# Design review: a minibinder for a Meiothermus nucleotidyltransferase domain protein

The target is a nucleotidyltransferase domain protein from Meiothermus.

Target sequence: MATLAGETLESIVALIRERLSPLAIYLFGSQAEGQAQPGSDLDIAVLGSAPYDPWALFVLAQDLVVLQESQPEVDLVDLATAPPALRARVVTQGWRVYCANRLRCDLFEIRVLKEYAYLQEERRPILEDIQRRGRIYG

Starting binder: MEFTKEEQIEILREALETVVEEFDEILDEFPEDFDEEDYSEETRFEIRVLMGKYKLIIELLRELKQ

Every structure and every effect on binding described here is a computational prediction, not a measurement.

## Helix 2 and its surroundings

Trial 1 makes the change R44Y, which is predicted to enhance affinity compared with the starting design. In the binder's helix 2, R44 has no stable partner, whereas Y44 rests against target R102. Binder E41 also gains a salt bridge to R102, and binder R48 gains one to target D106 while approaching the like charge of target R96. Tyrosine plausibly helps by removing a positive charge beside R102 and offering that arginine a flat surface. This variant becomes the current lead.

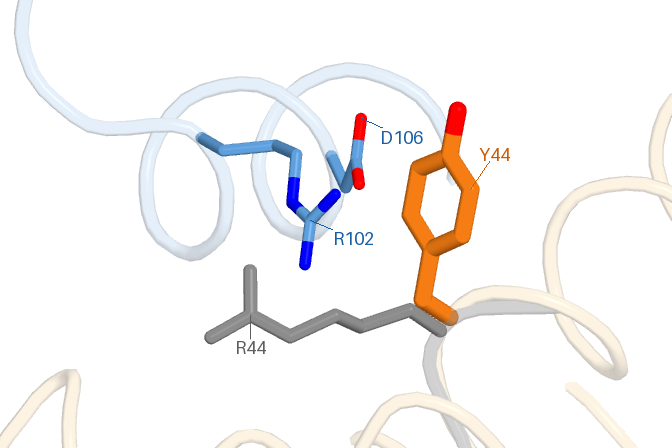
R44Y beside target R102 and D106, with the old binder laid onto the new pose, the old side chain in gray, the new one in orange and target residues in blue. The close-ups each come from a single predicted structure, whose polar contacts are dashed; the description keeps to bonds found in a majority of the models.

Trial 2 pairs R13K with K55R, which together are expected to worsen binding. In helix 1, K13 loses the arginine's faint contact with target E121 and E122. In helix 2, K55 lies against target T92, while R55 hydrogen-bonds to the backbone of target V91. Binder Y39 also loses packing with target D106. Both changes conserve charge, so side-chain shape may matter, but neither can be singled out. The lead is unchanged.

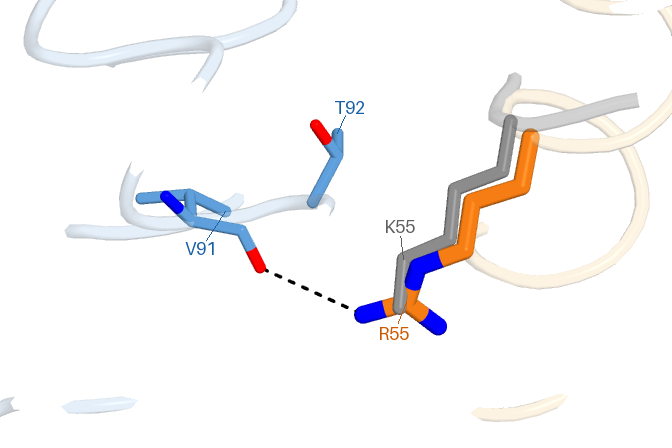
K55R beside target V91 and T92.

If the lead undergoes E10Y, F34M, Y44F and I58N, as in trial 3, its complex is predicted to form less readily. Binder M34 and F44 keep their respective partners, target L103 and R102, while Y10 and N58 make no lasting contact. Elsewhere, binder F30 parts from target L103 and binder I47 from target D106. That looser packing may explain the result, but the trial cannot show whether Y44 needs its hydroxyl. None of the changes is kept.

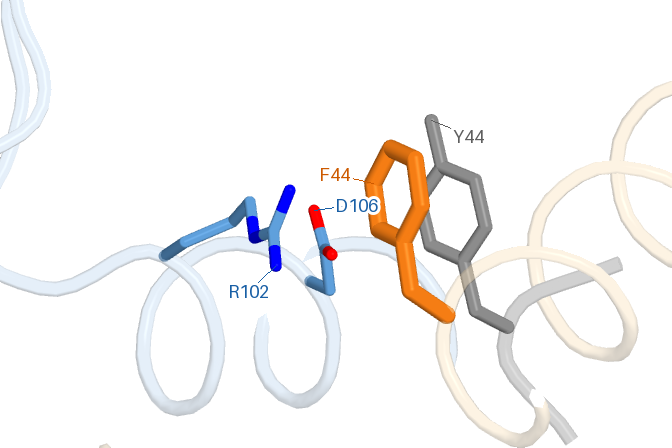
Y44F with target R102 and D106.

## Helix 1, the loop and the start of helix 2

Next to the current lead, the I26L and F34L variant of trial 4 is modelled to bind worse. In helix 1, I26 sits against target I110, which L26 only grazes. In the loop, L34 meets target L103 just as F34 does. Leucine's different branching may fit I110 less snugly, although the smaller side chain at binder position 34 could also contribute. Both changes are dropped.

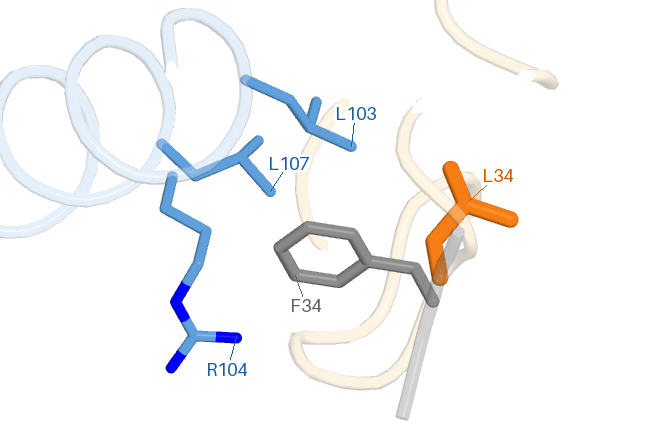
F34L near target L103, R104 and L107.

Trial 5's variant, L27R, is computed to be strongly affinity-lowering. L27, in helix 1, nestles among target L107, I110 and R111, and arginine holds none of these contacts. The likely cause is that a hydrophobic anchor gives way to a charge that is costly to bury, next to a target arginine. New polar contacts elsewhere, including a salt bridge from binder R48 to target E109, do not compensate. L27 stays.

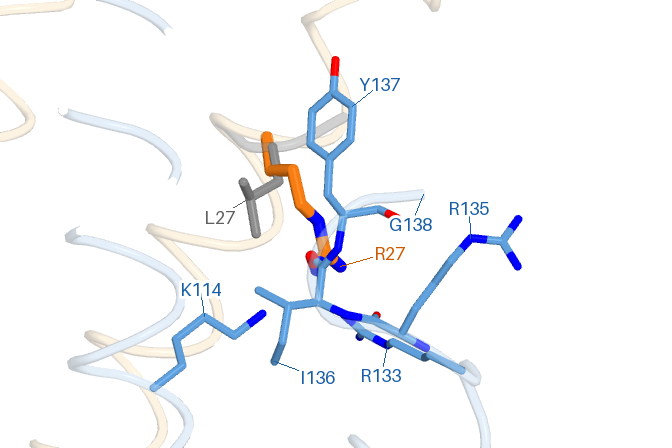
L27R with target K114, R133, R135, I136, Y137 and G138, the old binder laid onto the new pose.

In trial 6, V20L is predicted to roughly preserve the current lead's affinity. V20, in helix 1, touches target K114, and the longer leucine also reaches target A117 and Y118. The broader contact brings no clear benefit, for reasons the structure does not reveal, and the lead keeps valine.

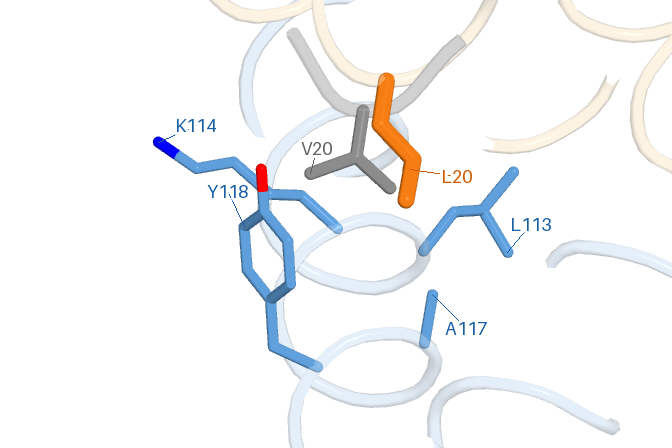
V20L facing target L113, K114, A117 and Y118.

Consider trial 7's E14R, V20I, Y39R and K55H, which together are expected to worsen binding. Binder R14 stays off the interface, and I20 reaches the same residues as the tolerated leucine. In the loop, Y39 lies against target R102, L103 and D106 and hydrogen-bonds to D106, whereas R39 merely brushes L103. Binder H55 has little hold on target T92. Positions 39 and 55 are thus the likelier sources of the loss, and the set is discarded.

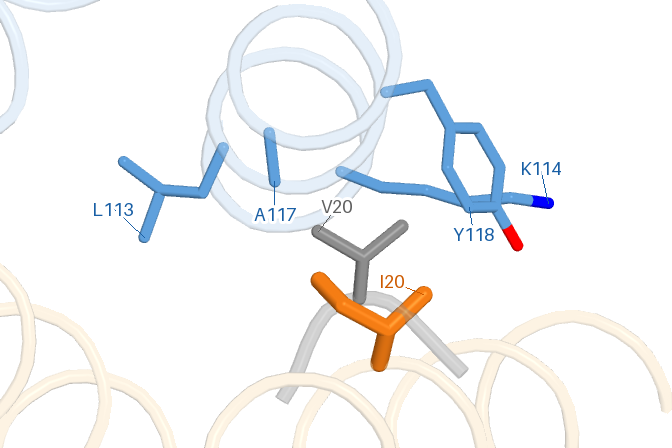
V20I facing target L113, K114, A117 and Y118.

With E10V and E41R, in trial 8, the complex is predicted to form about as readily as the current lead's. Binder position 10 gives up a marginal contact with target R124. In helix 2, R41 loses the glutamate's salt bridge to target R102, and the bridge from binder R48 to target D106 also goes. These pairings therefore look dispensable in this setting. The lead stands.

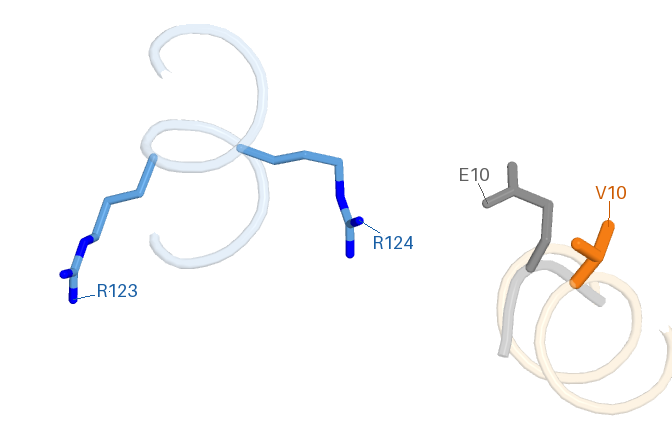
E10V near target R123 and R124.

## The face along target R102 to Y116

Next to the current lead, trial 9's P31N and M51K variant is modelled to bind better. Loop position 31 makes no sustained contact as either residue. In helix 2, M51 lies against target E109, I110 and L113, while K51 forms a salt bridge with E109. Charge pairing at this acidic spot is the more visible explanation, though replacing proline could also relax the loop. Both changes enter the lead.

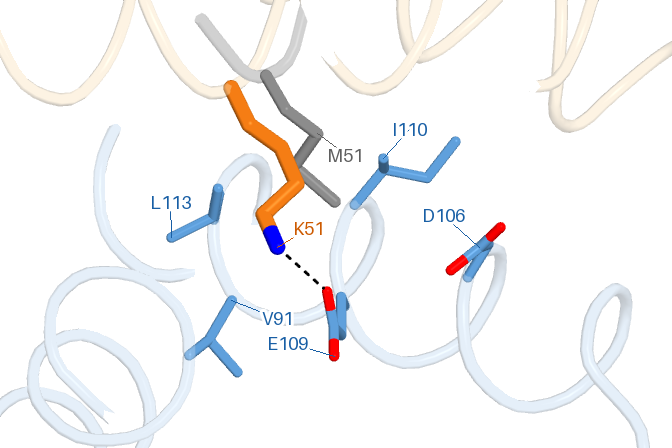
M51K among target V91, D106, E109, I110 and L113.

Trial 10's variant, carrying E17R, F34I, Y39V and I58M, is computed to be affinity-enhancing. Binder R17 has no settled partner. In the loop, I34 and V39 both meet target L103, although valine gives up the tyrosine's contacts with target R102 and D106. In helix 2, I58 only skims target Q120, whereas M58 lies against target Y116. Binder E32 gains packing with target R104, and binder Y44 with L103.

Compact hydrophobic residues around L103, methionine against an aromatic ring, or both may account for the gain. Y39 is evidently replaceable in this combination, and all four changes are carried forward.

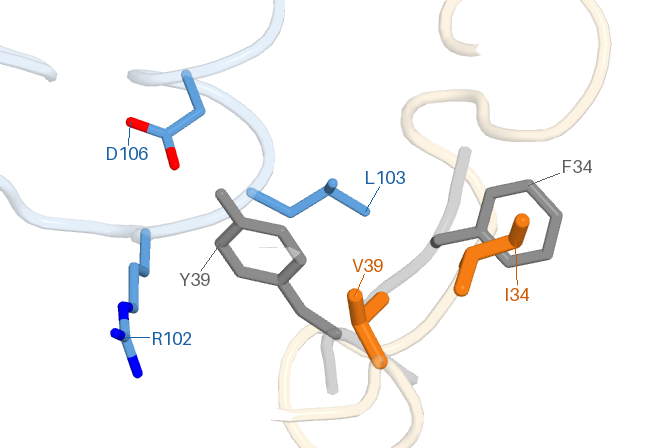
Y39V and F34I around target R102, L103 and D106.

Trial 11 combines E10N, F23L, L27E and F30W, and is predicted to reduce affinity compared with the current lead. Binder N10 stays clear of the target, L23 keeps target I110 and L113, and W30 adds target D106 to L103 and L107. Binder E27 forms salt bridges with target R111 and K114 but loses I110, while binder E32 lets go of target R104 and R111. The new charge pairs may not repay the lost packing and loop contacts, though no single change is isolated. The lead is retained.

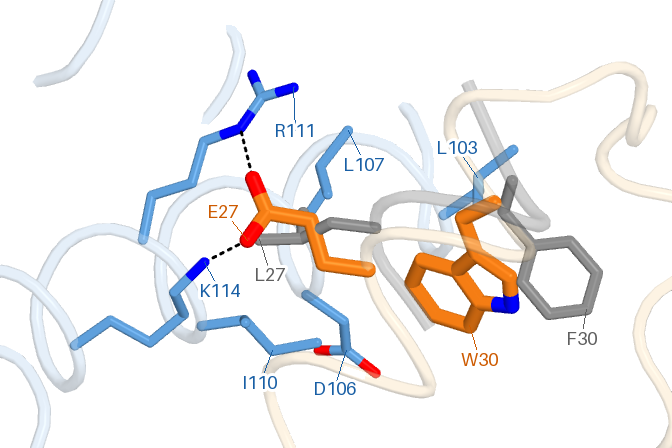
L27E and F30W against target L103, D106, L107, I110, R111 and K114.

Consider trial 12's L27R, E32K, K51D and Y54R, which are expected to worsen binding greatly. This variant cannot be placed reliably on the target, so only the old contacts offer clues. L27R is already damaging alone in trial 5. E32K and K51D reverse charges that pair with target R111 and with target D106 and E109, respectively. Y54R removes a ring that lies against target T92, L113 and A117. Any of these could contribute, and none is adopted.

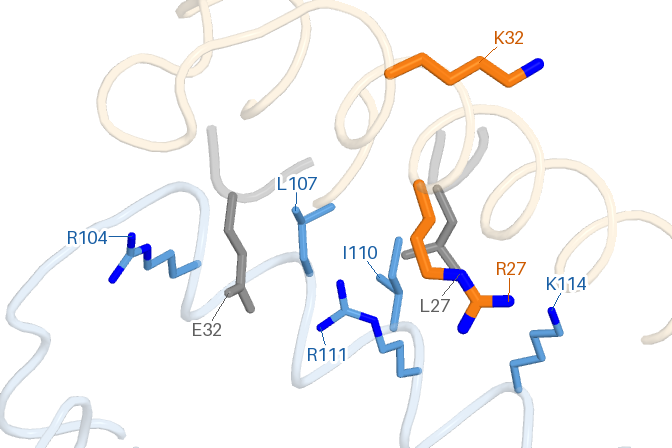
L27R and E32K with target R104, L107, I110, R111 and K114, the variant laid onto the earlier design's pose.

## Binder position 44 and target R102

If the current lead undergoes Y44R, as in trial 13, its complex is predicted to form far less readily. The restored arginine still touches target L103 but loses R102. Binder L27 also parts from target L107, and binder E32 from target R104. This reversal agrees with trial 1 and suggests that Y44 helps seat the wider interface. Tyrosine stays.

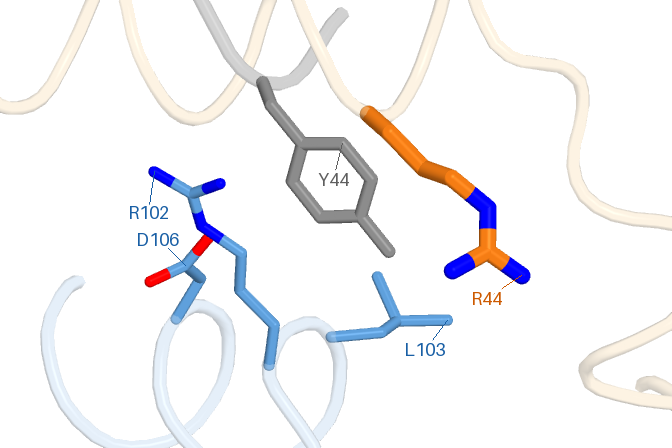
Y44R beside target R102, L103 and D106.

Next to the current lead, trial 14's Y44W and K51E variant is modelled to bind far worse. Binder W44 keeps the contacts with target R102 and L103, although binder E41 loses its bridge to R102. Binder E51 puts a negative charge beside target D106 and E109, where lysine forms salt bridges. Repulsion is the likeliest cause, but a cost from tryptophan's bulk cannot be excluded. Neither change is kept.

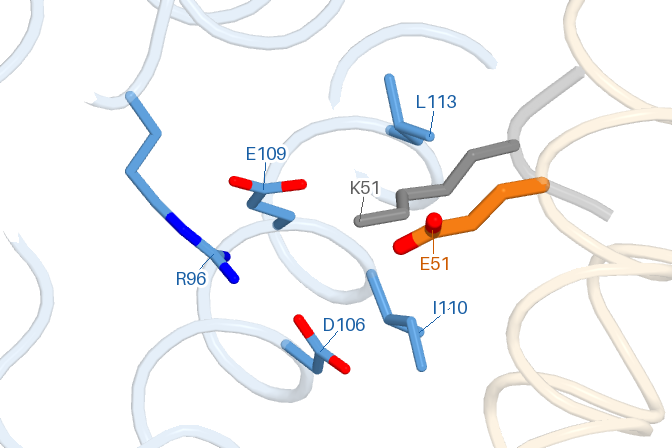
K51E among target R96, D106, E109, I110 and L113.

Trial 15's variant, Y44Q, is computed to be sharply affinity-lowering. Glutamine loses target R102 and scarcely reaches L103, while binder L27 and F30 both separate from target L107. Since a neutral side chain also fares poorly here, tyrosine's advantage over arginine probably involves the ring itself, beyond the removal of a charge. The lead is unchanged.

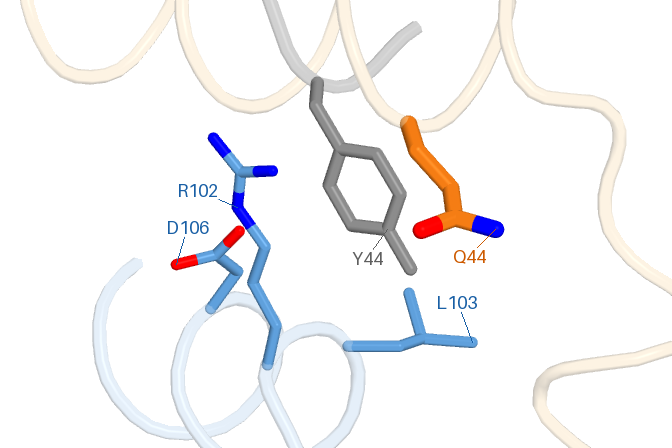
Y44Q beside target R102, L103 and D106.

Trial 16 combines F23M with Y44Q and is predicted to reduce affinity compared with the current lead. In helix 1, M23 keeps phenylalanine's partners, target I110 and L113, while binder Q44 again loses target R102. The drop is less severe than with Y44Q alone, which the contacts do not clearly explain. Both changes are set aside.

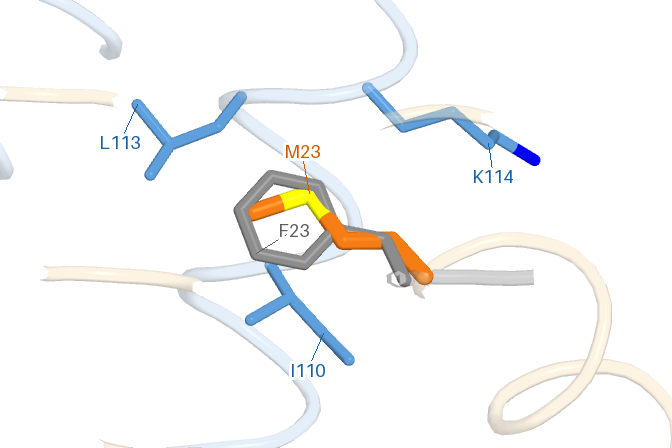
F23M against target I110, L113 and K114.

## The polar edges

Consider trial 17's E32A and K55H, which are expected to worsen binding. In the loop, E32 forms a salt bridge with target R111 and meets target R104 through packing and a backbone hydrogen bond. Alanine retains only a light touch on R104. Binder H55 loses lysine's hydrogen bond to the backbone of target T92, and binder Y54 slips off T92 too. Either site could account for the loss, so the lead keeps both residues.

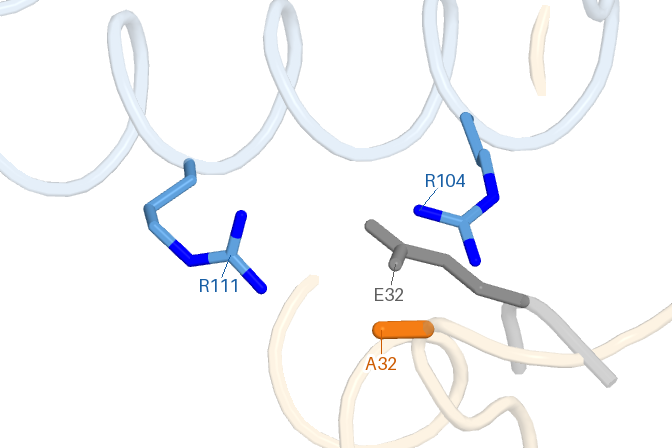
E32A near target R104 and R111.

## The whole interface

The best design is the lead from trial 10, carrying E17R, P31N, F34I, Y39V, R44Y, M51K and I58M. It is predicted to bind far better than the start, and its interface is modelled with confidence.

Final binder: MEFTKEEQIEILREALRTVVEEFDEILDEFNEDIDEEDVSEETYFEIRVLKGKYKLIMELLRELKQ

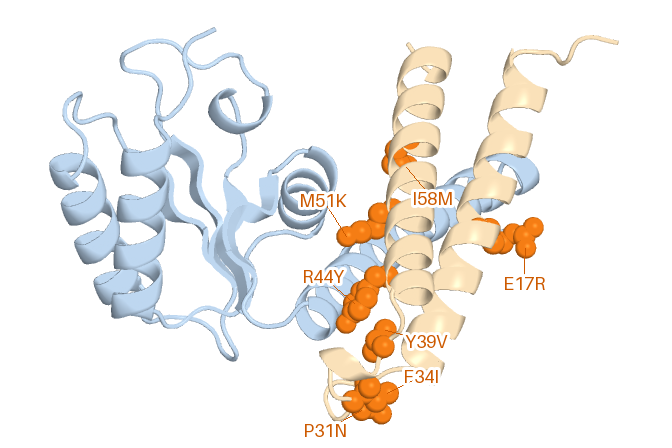
The final complex, with the target in pale blue, the binder in pale orange and side chains that differ from the start as orange spheres.

The predictions favor a hydrophobic strip covering target L103, L107, I110 and L113. Binder L27 is its best-supported member, accompanied by F23, I26 and F30, with compact I34 and V39 at L103. They also favor tyrosine at binder position 44, against target R102 and L103, the preference most directly backed by single changes. Binder Y54 and M58 extend the packing toward target A117 and Y116, though neither is tested alone.

Around this core, the favored designs match the target's polar groups: lysine at binder position 51 for target D106 and E109, glutamate at 32 for target R104 and R111, and lysine at 55 for the backbone of target T92. These preferences are inferred from combined changes.

The predictions argue most clearly against arginine at binder position 27 and arginine or glutamine at 44, and less directly against an acid at 51. Extra contact alone does not ensure a predicted gain, as leucine at binder position 20 shows.